The binder covers a largely hydrophobic surface on the N-terminal domain of a gammaproteobacterial DsbD-type thiol:disulfide interchange protein. That surface takes in the loop between a pair of cysteines, the neighbouring strands and loops, and a long N-terminal extension.

Target: MQRVISSFIVAICVFGAPPVESQGSFGSSFGAPDLLAPEQAFIVSQPRADVIEIAIADGTYLYDERTIVQNDTGDILETTRSASEMYDDPLLGPTAIHKKRLHMTVSSAPNLMVLTYQGCADIGFCYPPQQTELSFSR

Starting design, an 80-residue, three-helix minibinder: NPPTAREWLERLLEEAYRELGSEEFVEKYEDIFEEKSRELREEHWDRVDAEEAMEEFQRMLREFAEELKEDVEEEKRRRQ

Computed backbone of the complex, before any changes:
Amino acid sequence: MQRVISSFIVAICVFGAPPVESQGSFGSSFGAPDLLAPEQAFIVSQPRADVIEIAIADGTYLYDERTIVQNDTGDILETTRSASEMYDDPLLGPTAIHKKRLHMTVSSAPNLMVLTYQGCADIGFCYPPQQTELSFSR
Amino acid sequence: NPPTAREWLERLLEEAYRELGSEEFVEKYEDIFEEKSRELREEHWDRVDAEEAMEEFQRMLREFAEELKEDVEEEKRRRQ
């Protein structure tokens, strides 16, 4: 969780007091937005028999090490992936994540693959691990 | 575009600062939020049912906002 305080306080103090009147303005932020369902936050597609793509919603991220592809007997398949970035995760410490999009090419892709993935929303909510079966149809 | 939950939290804390002018108050509530979210994150890590985990987190967000609002209003009354 990134600290919020320093940015707010510095900006407020520079240009005179904001209006002190709080009519209706305090509380306008009380309606917390709905969290996306995992299938909305992480949209999985298979554009080619050996390619898996995950679209990653704004405000969410996916753990690189928690995203794996297996065959139907559970063997982990080798993948080549789009670049990750390092993130100092509150739970795991420094870890590689993906934002916006994860593109994977699977070496020697079998007809049936099982994708496991896990990610979080920036607010600090972490989705349980998700698992999806993939078979390419033409 | 609706705000992300992160943006919502930032706005809520900024509004509390505008009401009270207290860095200490905002820091307290940042720490409270971090603790509550961490507890749920640890509980949900291996949870199978994502819908249940989401409902629990959403409830925590609502309760956090209500507690914050109550404390802001109490502090304002103390200053009168």

Binder Ala5, Leu9, Phe33, Ala53, Met54 and Phe57 gather around target Ile123 and Phe125, while binder Trp45 lies against target Tyr63, Leu92 and Cys126. All structures and binding outcomes here are predictions, with no measurements behind them. Each variant is made from the best design so far, called the reference.

## Variant 1: E30R

Against the target, the E30R variant is predicted to perform on par with the reference, which stays. In helix 2, Glu30 rests against target Ile5, whereas arginine finds no lasting partner, so that contact appears dispensable.

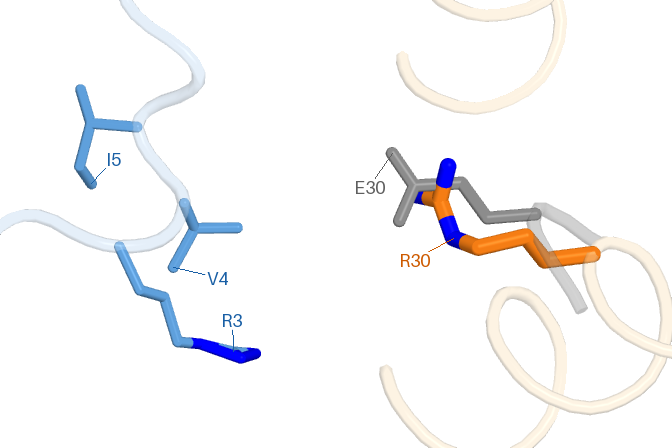
E30R near target Arg3, Val4 and Ile5, with the old side chain gray, the new one orange and target residues blue. Throughout, dashed lines are the polar contacts of just the one model drawn; a bond that most other predictions lack is treated as absent in the text.

## Variant 2: A16T

Carrying A16T, the binder is predicted to bind far worse, and the replacement is dropped. Ala16 in helix 1 touches target Phe26, but the variant cannot be placed reliably on the target. A β-branched threonine may crowd this spot or weaken the helix.

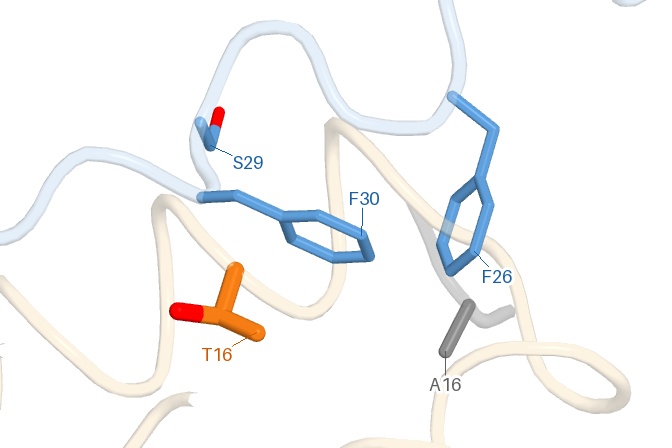
A16T laid onto the reference pose, near target Phe26, Ser29 and Phe30.

## Variant 3: T4K

T4K is expected to benefit binding and enters the reference. Near the start of helix 1, Thr4 touches target Gly59, while lysine makes no persistent contact. The contacts do not explain the gain.

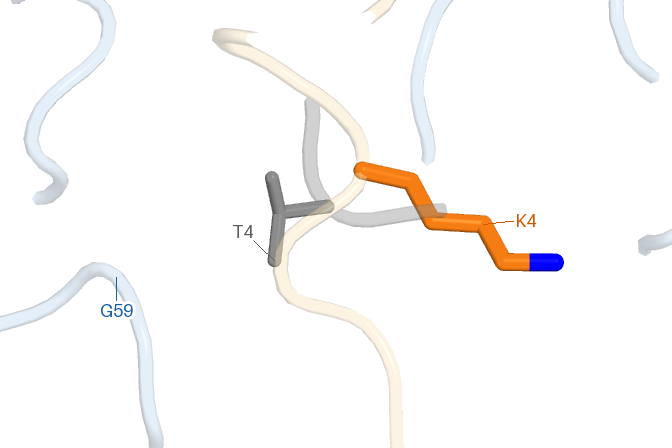
T4K near target Gly59.

## Variant 4: W8T and A53W

When W8T and A53W are introduced, predicted binding declines sharply, and neither is kept. Trp8 in helix 1 covers target Ala32, Pro33 and Ile123, whereas threonine reaches only Pro33. In helix 3, tryptophan meets target Phe125 as Ala53 does, but the binder shifts and its Arg41 loses a hydrogen bond to the backbone of target Gly124. Lost aromatic surface, added bulk or both could be responsible.

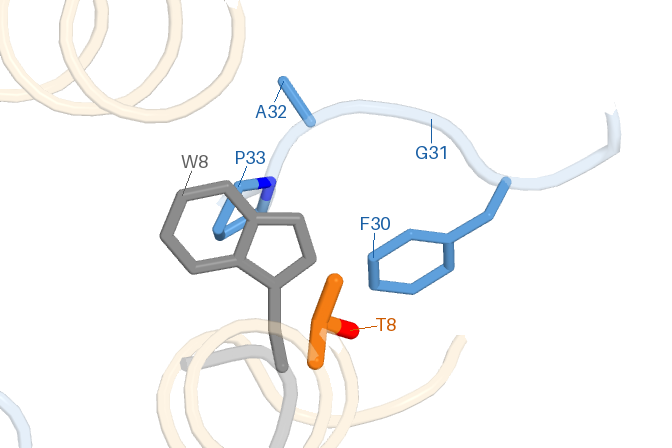
W8T near target Phe30 through Pro33, with the old binder laid onto the new pose.

## Variant 5: P3F and R6K

The variant with P3F and R6K seems, as modelled, to bind more strongly and becomes the reference. Both positions lie in helix 1. Pro3 has no regular partner, while phenylalanine lies against target Leu35, Leu36, Thr60 and Ala121. Lys6 keeps arginine's contact with target Ile123 and adds Asp122. Hydrophobic burial and a positive charge beside an acid could each help, but their shares cannot be separated.

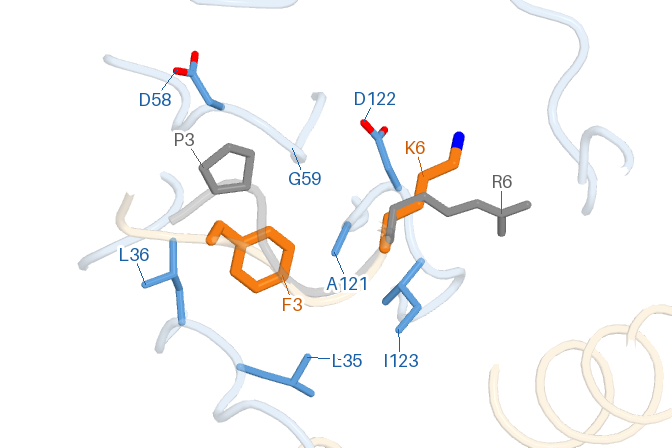
P3F and R6K near target Leu35, Leu36 and Ala121 through Ile123, with the old binder laid onto the new pose.

## Variant 6: A50M

The A50M variant brings no predicted gain or loss and is set aside. Ala50 in helix 3 touches target Pro38 and Pro128, and methionine also reaches Tyr127 and Gln130. Binder Met54 loses target Leu36 and Ala37, however, which may offset the extra reach.

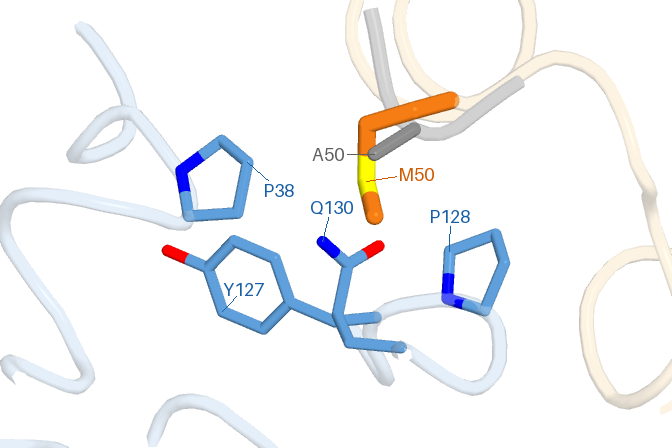
A50M near target Pro38, Tyr127, Pro128 and Gln130.

## Variant 7: E10T and V48I

With E10T and V48I, computed performance is on par with the reference, so neither is kept. Shortening Glu10 in helix 1 loosens its contact with target Val4. In a binder loop, Val48 has no consistent partner, and isoleucine only grazes target Pro128.

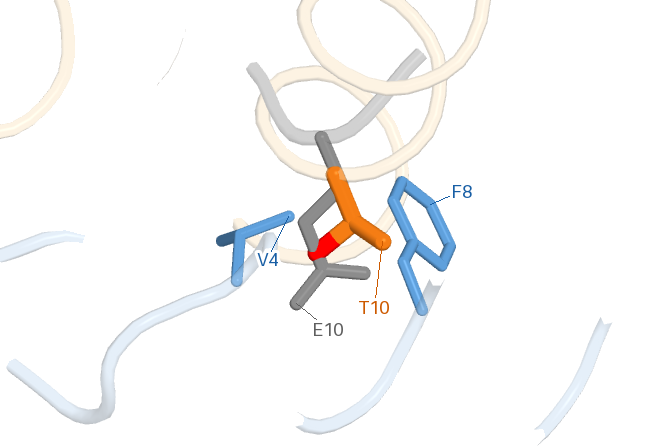
E10T near target Val4 and Phe8.

## Variant 8: P2N and V48G

Carrying P2N and V48G, the binder is predicted to bind better and becomes the reference. Where Pro2 makes no lasting contact, asparagine hydrogen-bonds to target Thr60, Tyr127 and the Leu36 backbone, and nestles against Ala121. Binder Asn1 gains a backbone pairing with target Asp34, while binder Phe3 trades target Leu35, Leu36 and Thr60 for Asp58. Gly48 merely brushes target Pro128. The polar network is a plausible cause, though added loop freedom could contribute.

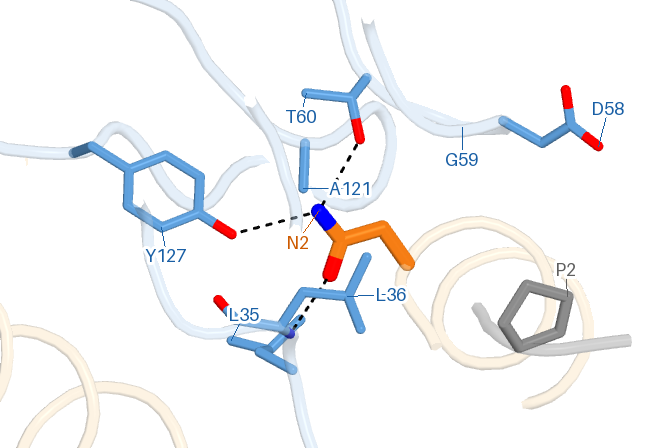
P2N near target Leu36, Thr60, Ala121 and Tyr127, with the old binder laid onto the new pose.

## Variant 9: E30R and A50V

E30R and A50V together are expected to be neutral for binding and are not adopted. Arginine again gives up target Ile5, while valine adds target Pro128 to alanine's contact with Pro38.

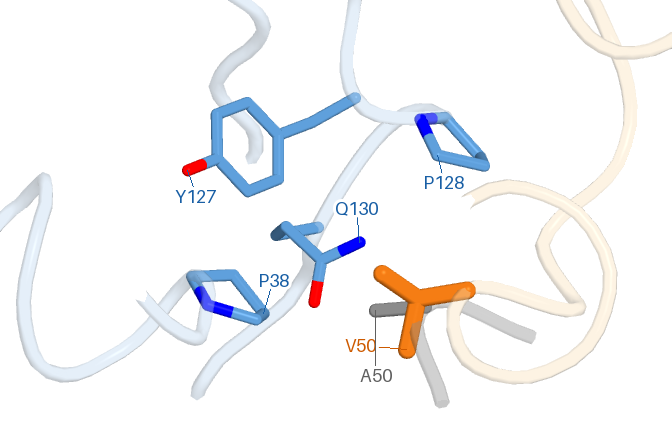
A50V near target Pro38, Tyr127, Pro128 and Gln130.

## Variant 10: R47G and K69E

When R47G and K69E are introduced, predicted binding holds steady, and the reference stands. Loop position 47 skims target Pro128 and Pro129 with or without a side chain. In helix 3, glutamate meets target Phe26 just as Lys69 does, probably through the methylene groups both possess.

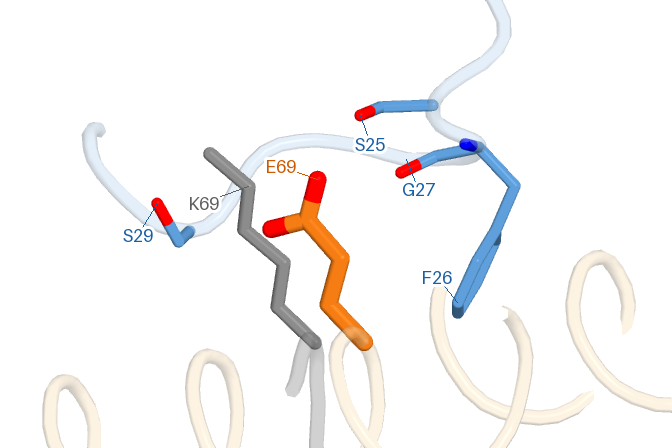
K69E near target Ser25, Phe26, Gly27 and Ser29.

## Variant 11: F3L and A5H

The variant with F3L and A5H appears in the prediction to bind less strongly and is dropped. Leu3 keeps the backbone hydrogen bond to target Asp58 but leans on Gly59 instead. Ala5 in helix 1 touches only target Ile123, while histidine adds hydrogen bonds to the backbone of target Pro33, Asp34 and Leu35. Binder Asn1, however, loses target Asp34 and Leu36. Histidine may gain its bonds by displacing the binder's N-terminus, although losing the phenyl ring could also matter.

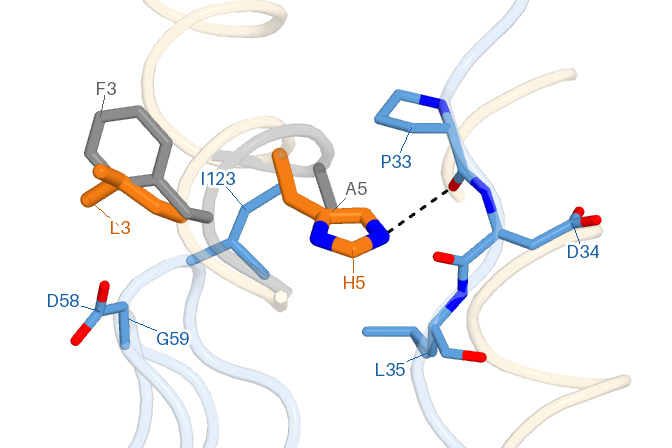
F3L and A5H near target Pro33 through Leu35, Asp58, Gly59 and Ile123.

## Variant 12: K69E

K69E alone gives neither gain nor loss in computed binding and is left out. Glutamate retains target Phe26 and adds Gly27, suggesting that charge matters little beside this uncharged loop.

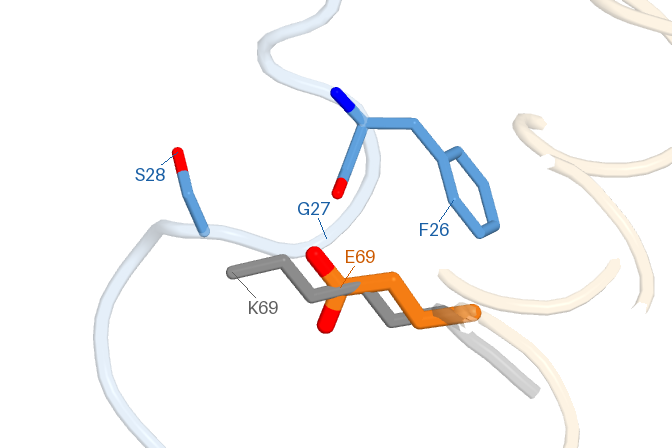
K69E near target Phe26, Gly27 and Ser28.

## Variant 13: Y29W

The Y29W variant is predicted to perform like the reference, which stays. Neither aromatic side chain engages the target consistently from this helix 2 position.

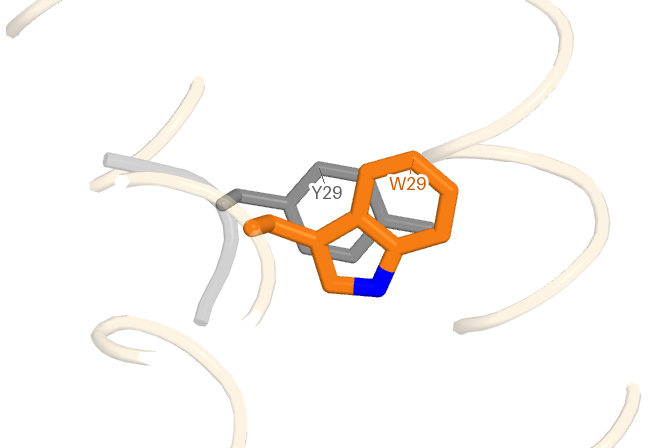
Y29W, with no target residue close enough to be drawn.

## Variant 14: L12P and E30F

Carrying L12P and E30F, the binder is expected to bind far worse, and both are discarded. Leu12 and Glu30 contact target Phe26 and Ile5 respectively, but the variant has no trustworthy bound arrangement. Proline probably disrupts helix 1, since it cannot donate a backbone hydrogen bond, though its effect is not isolated.

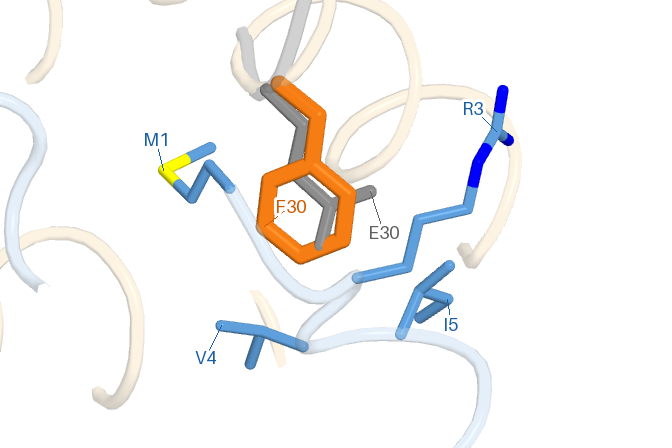
E30F laid onto the reference pose, near target Met1, Arg3, Val4 and Ile5.

## Variant 15: R11E and E19Q

R11E with E19Q is predicted to be neutral and is not carried forward. In helix 1, Glu11 loses arginine's glancing contact with target Phe30. Gln19 stays on target Phe26 and donates a hydrogen bond to the backbone of target Gly24, which glutamate cannot ordinarily do. Competition from water may limit that bond's value.

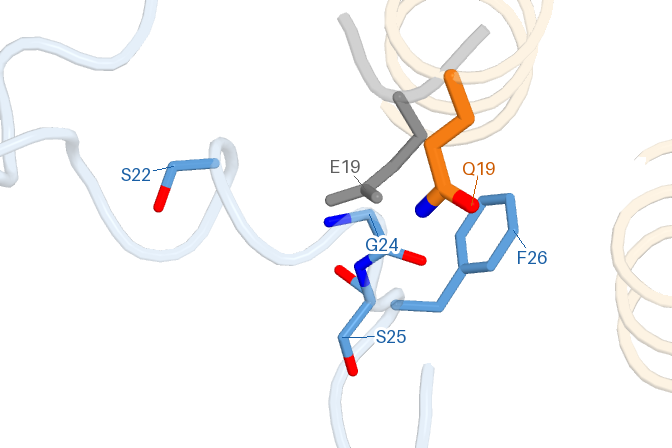
E19Q near target Ser22, Gly24, Ser25 and Phe26.

## Variant 16: E23L

When E23L is introduced, modelled binding changes little, and the reference remains. Glu23 in helix 2 lies against target Ile9, but leucine, although hydrophobic, does not hold that contact.

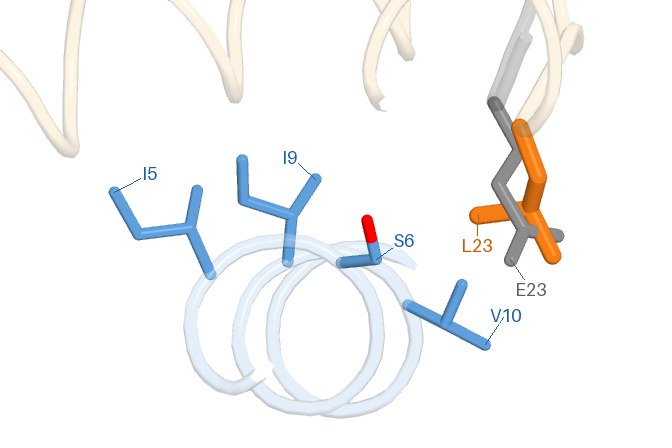
E23L near target Ile5, Ser6, Ile9 and Val10.

## Variant 17: R11E and K69E

The variant with R11E and K69E seems, by prediction, to bind about as strongly as the reference and is not kept. Position 11 still grazes target Phe30, and position 69 still meets target Phe26. Neither site appears to need a positive charge.

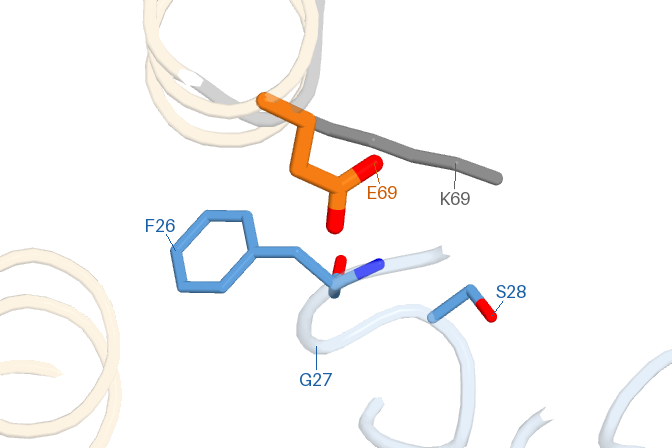
K69E near target Phe26, Gly27 and Ser28.

## Variant 18: A50V

A50V alone yields no predicted gain or loss, so alanine stays. Valine keeps target Pro38 and adds Pro128, while binder Met54 loses target Leu36, a trade much like that seen with methionine.

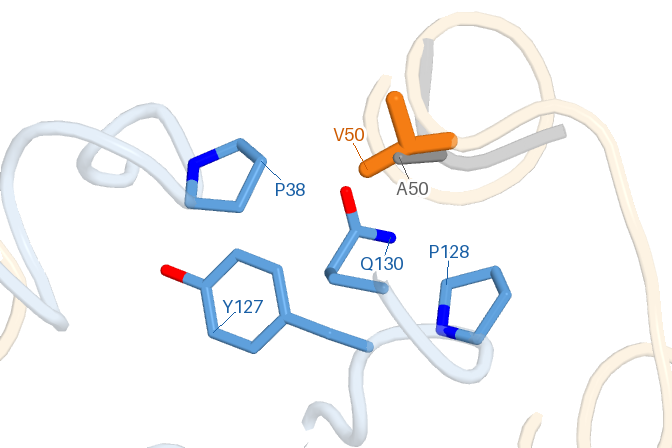
A50V near target Pro38, Tyr127, Pro128 and Gln130.

## Variant 19: E30L and K76I

With E30L and K76I, predicted performance is on par with the reference, and neither is adopted. Leu30 adds target Ile9 to glutamate's contact with Ile5, while Ile76 in helix 3 loses lysine's faint contact with target Ser22 and Gly24. Matching the target's hydrophobic helix brings no evident benefit in this pairing.

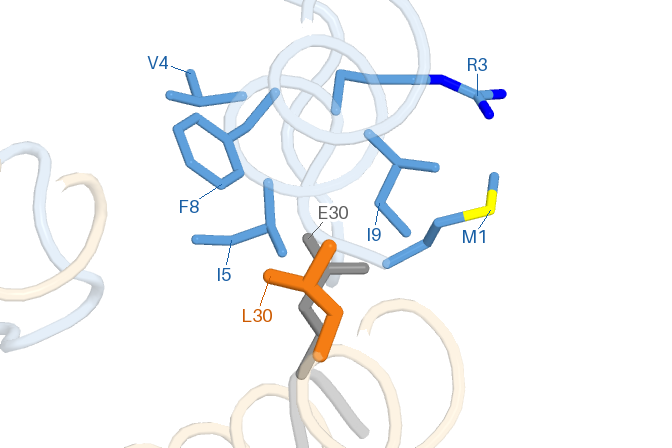
E30L near target Ile5, Phe8 and Ile9.

## What this target wants

The best design is variant 8, which carries P2N, P3F, T4K, R6K and V48G. It is predicted to bind far better than the start, with a confidently modelled interface.

Final design: NNFKAKEWLERLLEEAYRELGSEEFVEKYEDIFEEKSRELREEHWDRGDAEEAMEEFQRMLREFAEELKEDVEEEKRRRQ

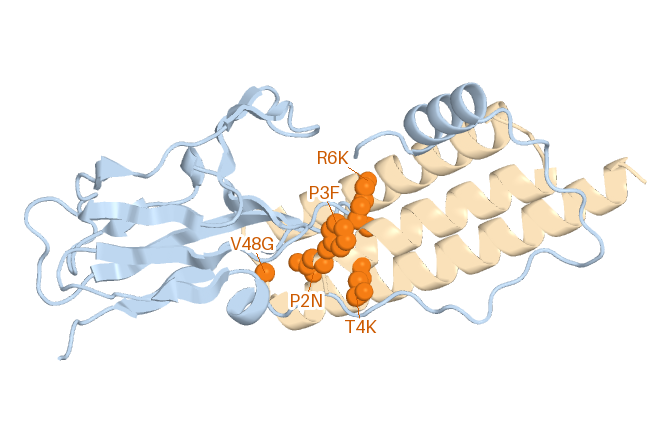
The final complex, with the target pale blue, the binder pale orange and side chains that differ from the start as orange spheres.

The predictions favor a hydrophobic cradle for target Ile123 and Phe125, built from binder Ala5, Leu9, Phe33, Ala53, Met54, Phe57 and Leu61. Binder Trp8 flanks it on target Gly31 through Pro33. Binder Trp45 lies against target Tyr63 and Cys126, and binder Arg41 forms a salt bridge with target Asp89. Most of these positions are never varied, so their importance is inferred from contacts.

Every predicted gain involves the start of helix 1. The favored combination has a hydrogen-bonding asparagine at position 2, phenylalanine at 3 beside target Asp58, and lysines at 4 and 6, which end up against target Pro33 and Asp122 respectively.

The predictions also favor keeping alanine at 16 and, less certainly because the evidence comes from paired replacements, small residues at 5 and 53, a large aromatic at 8 and no proline in the middle of helix 1. Charge reversals at 11, 30 and 69 and larger side chains at 50 are tolerated but offer no predicted gain.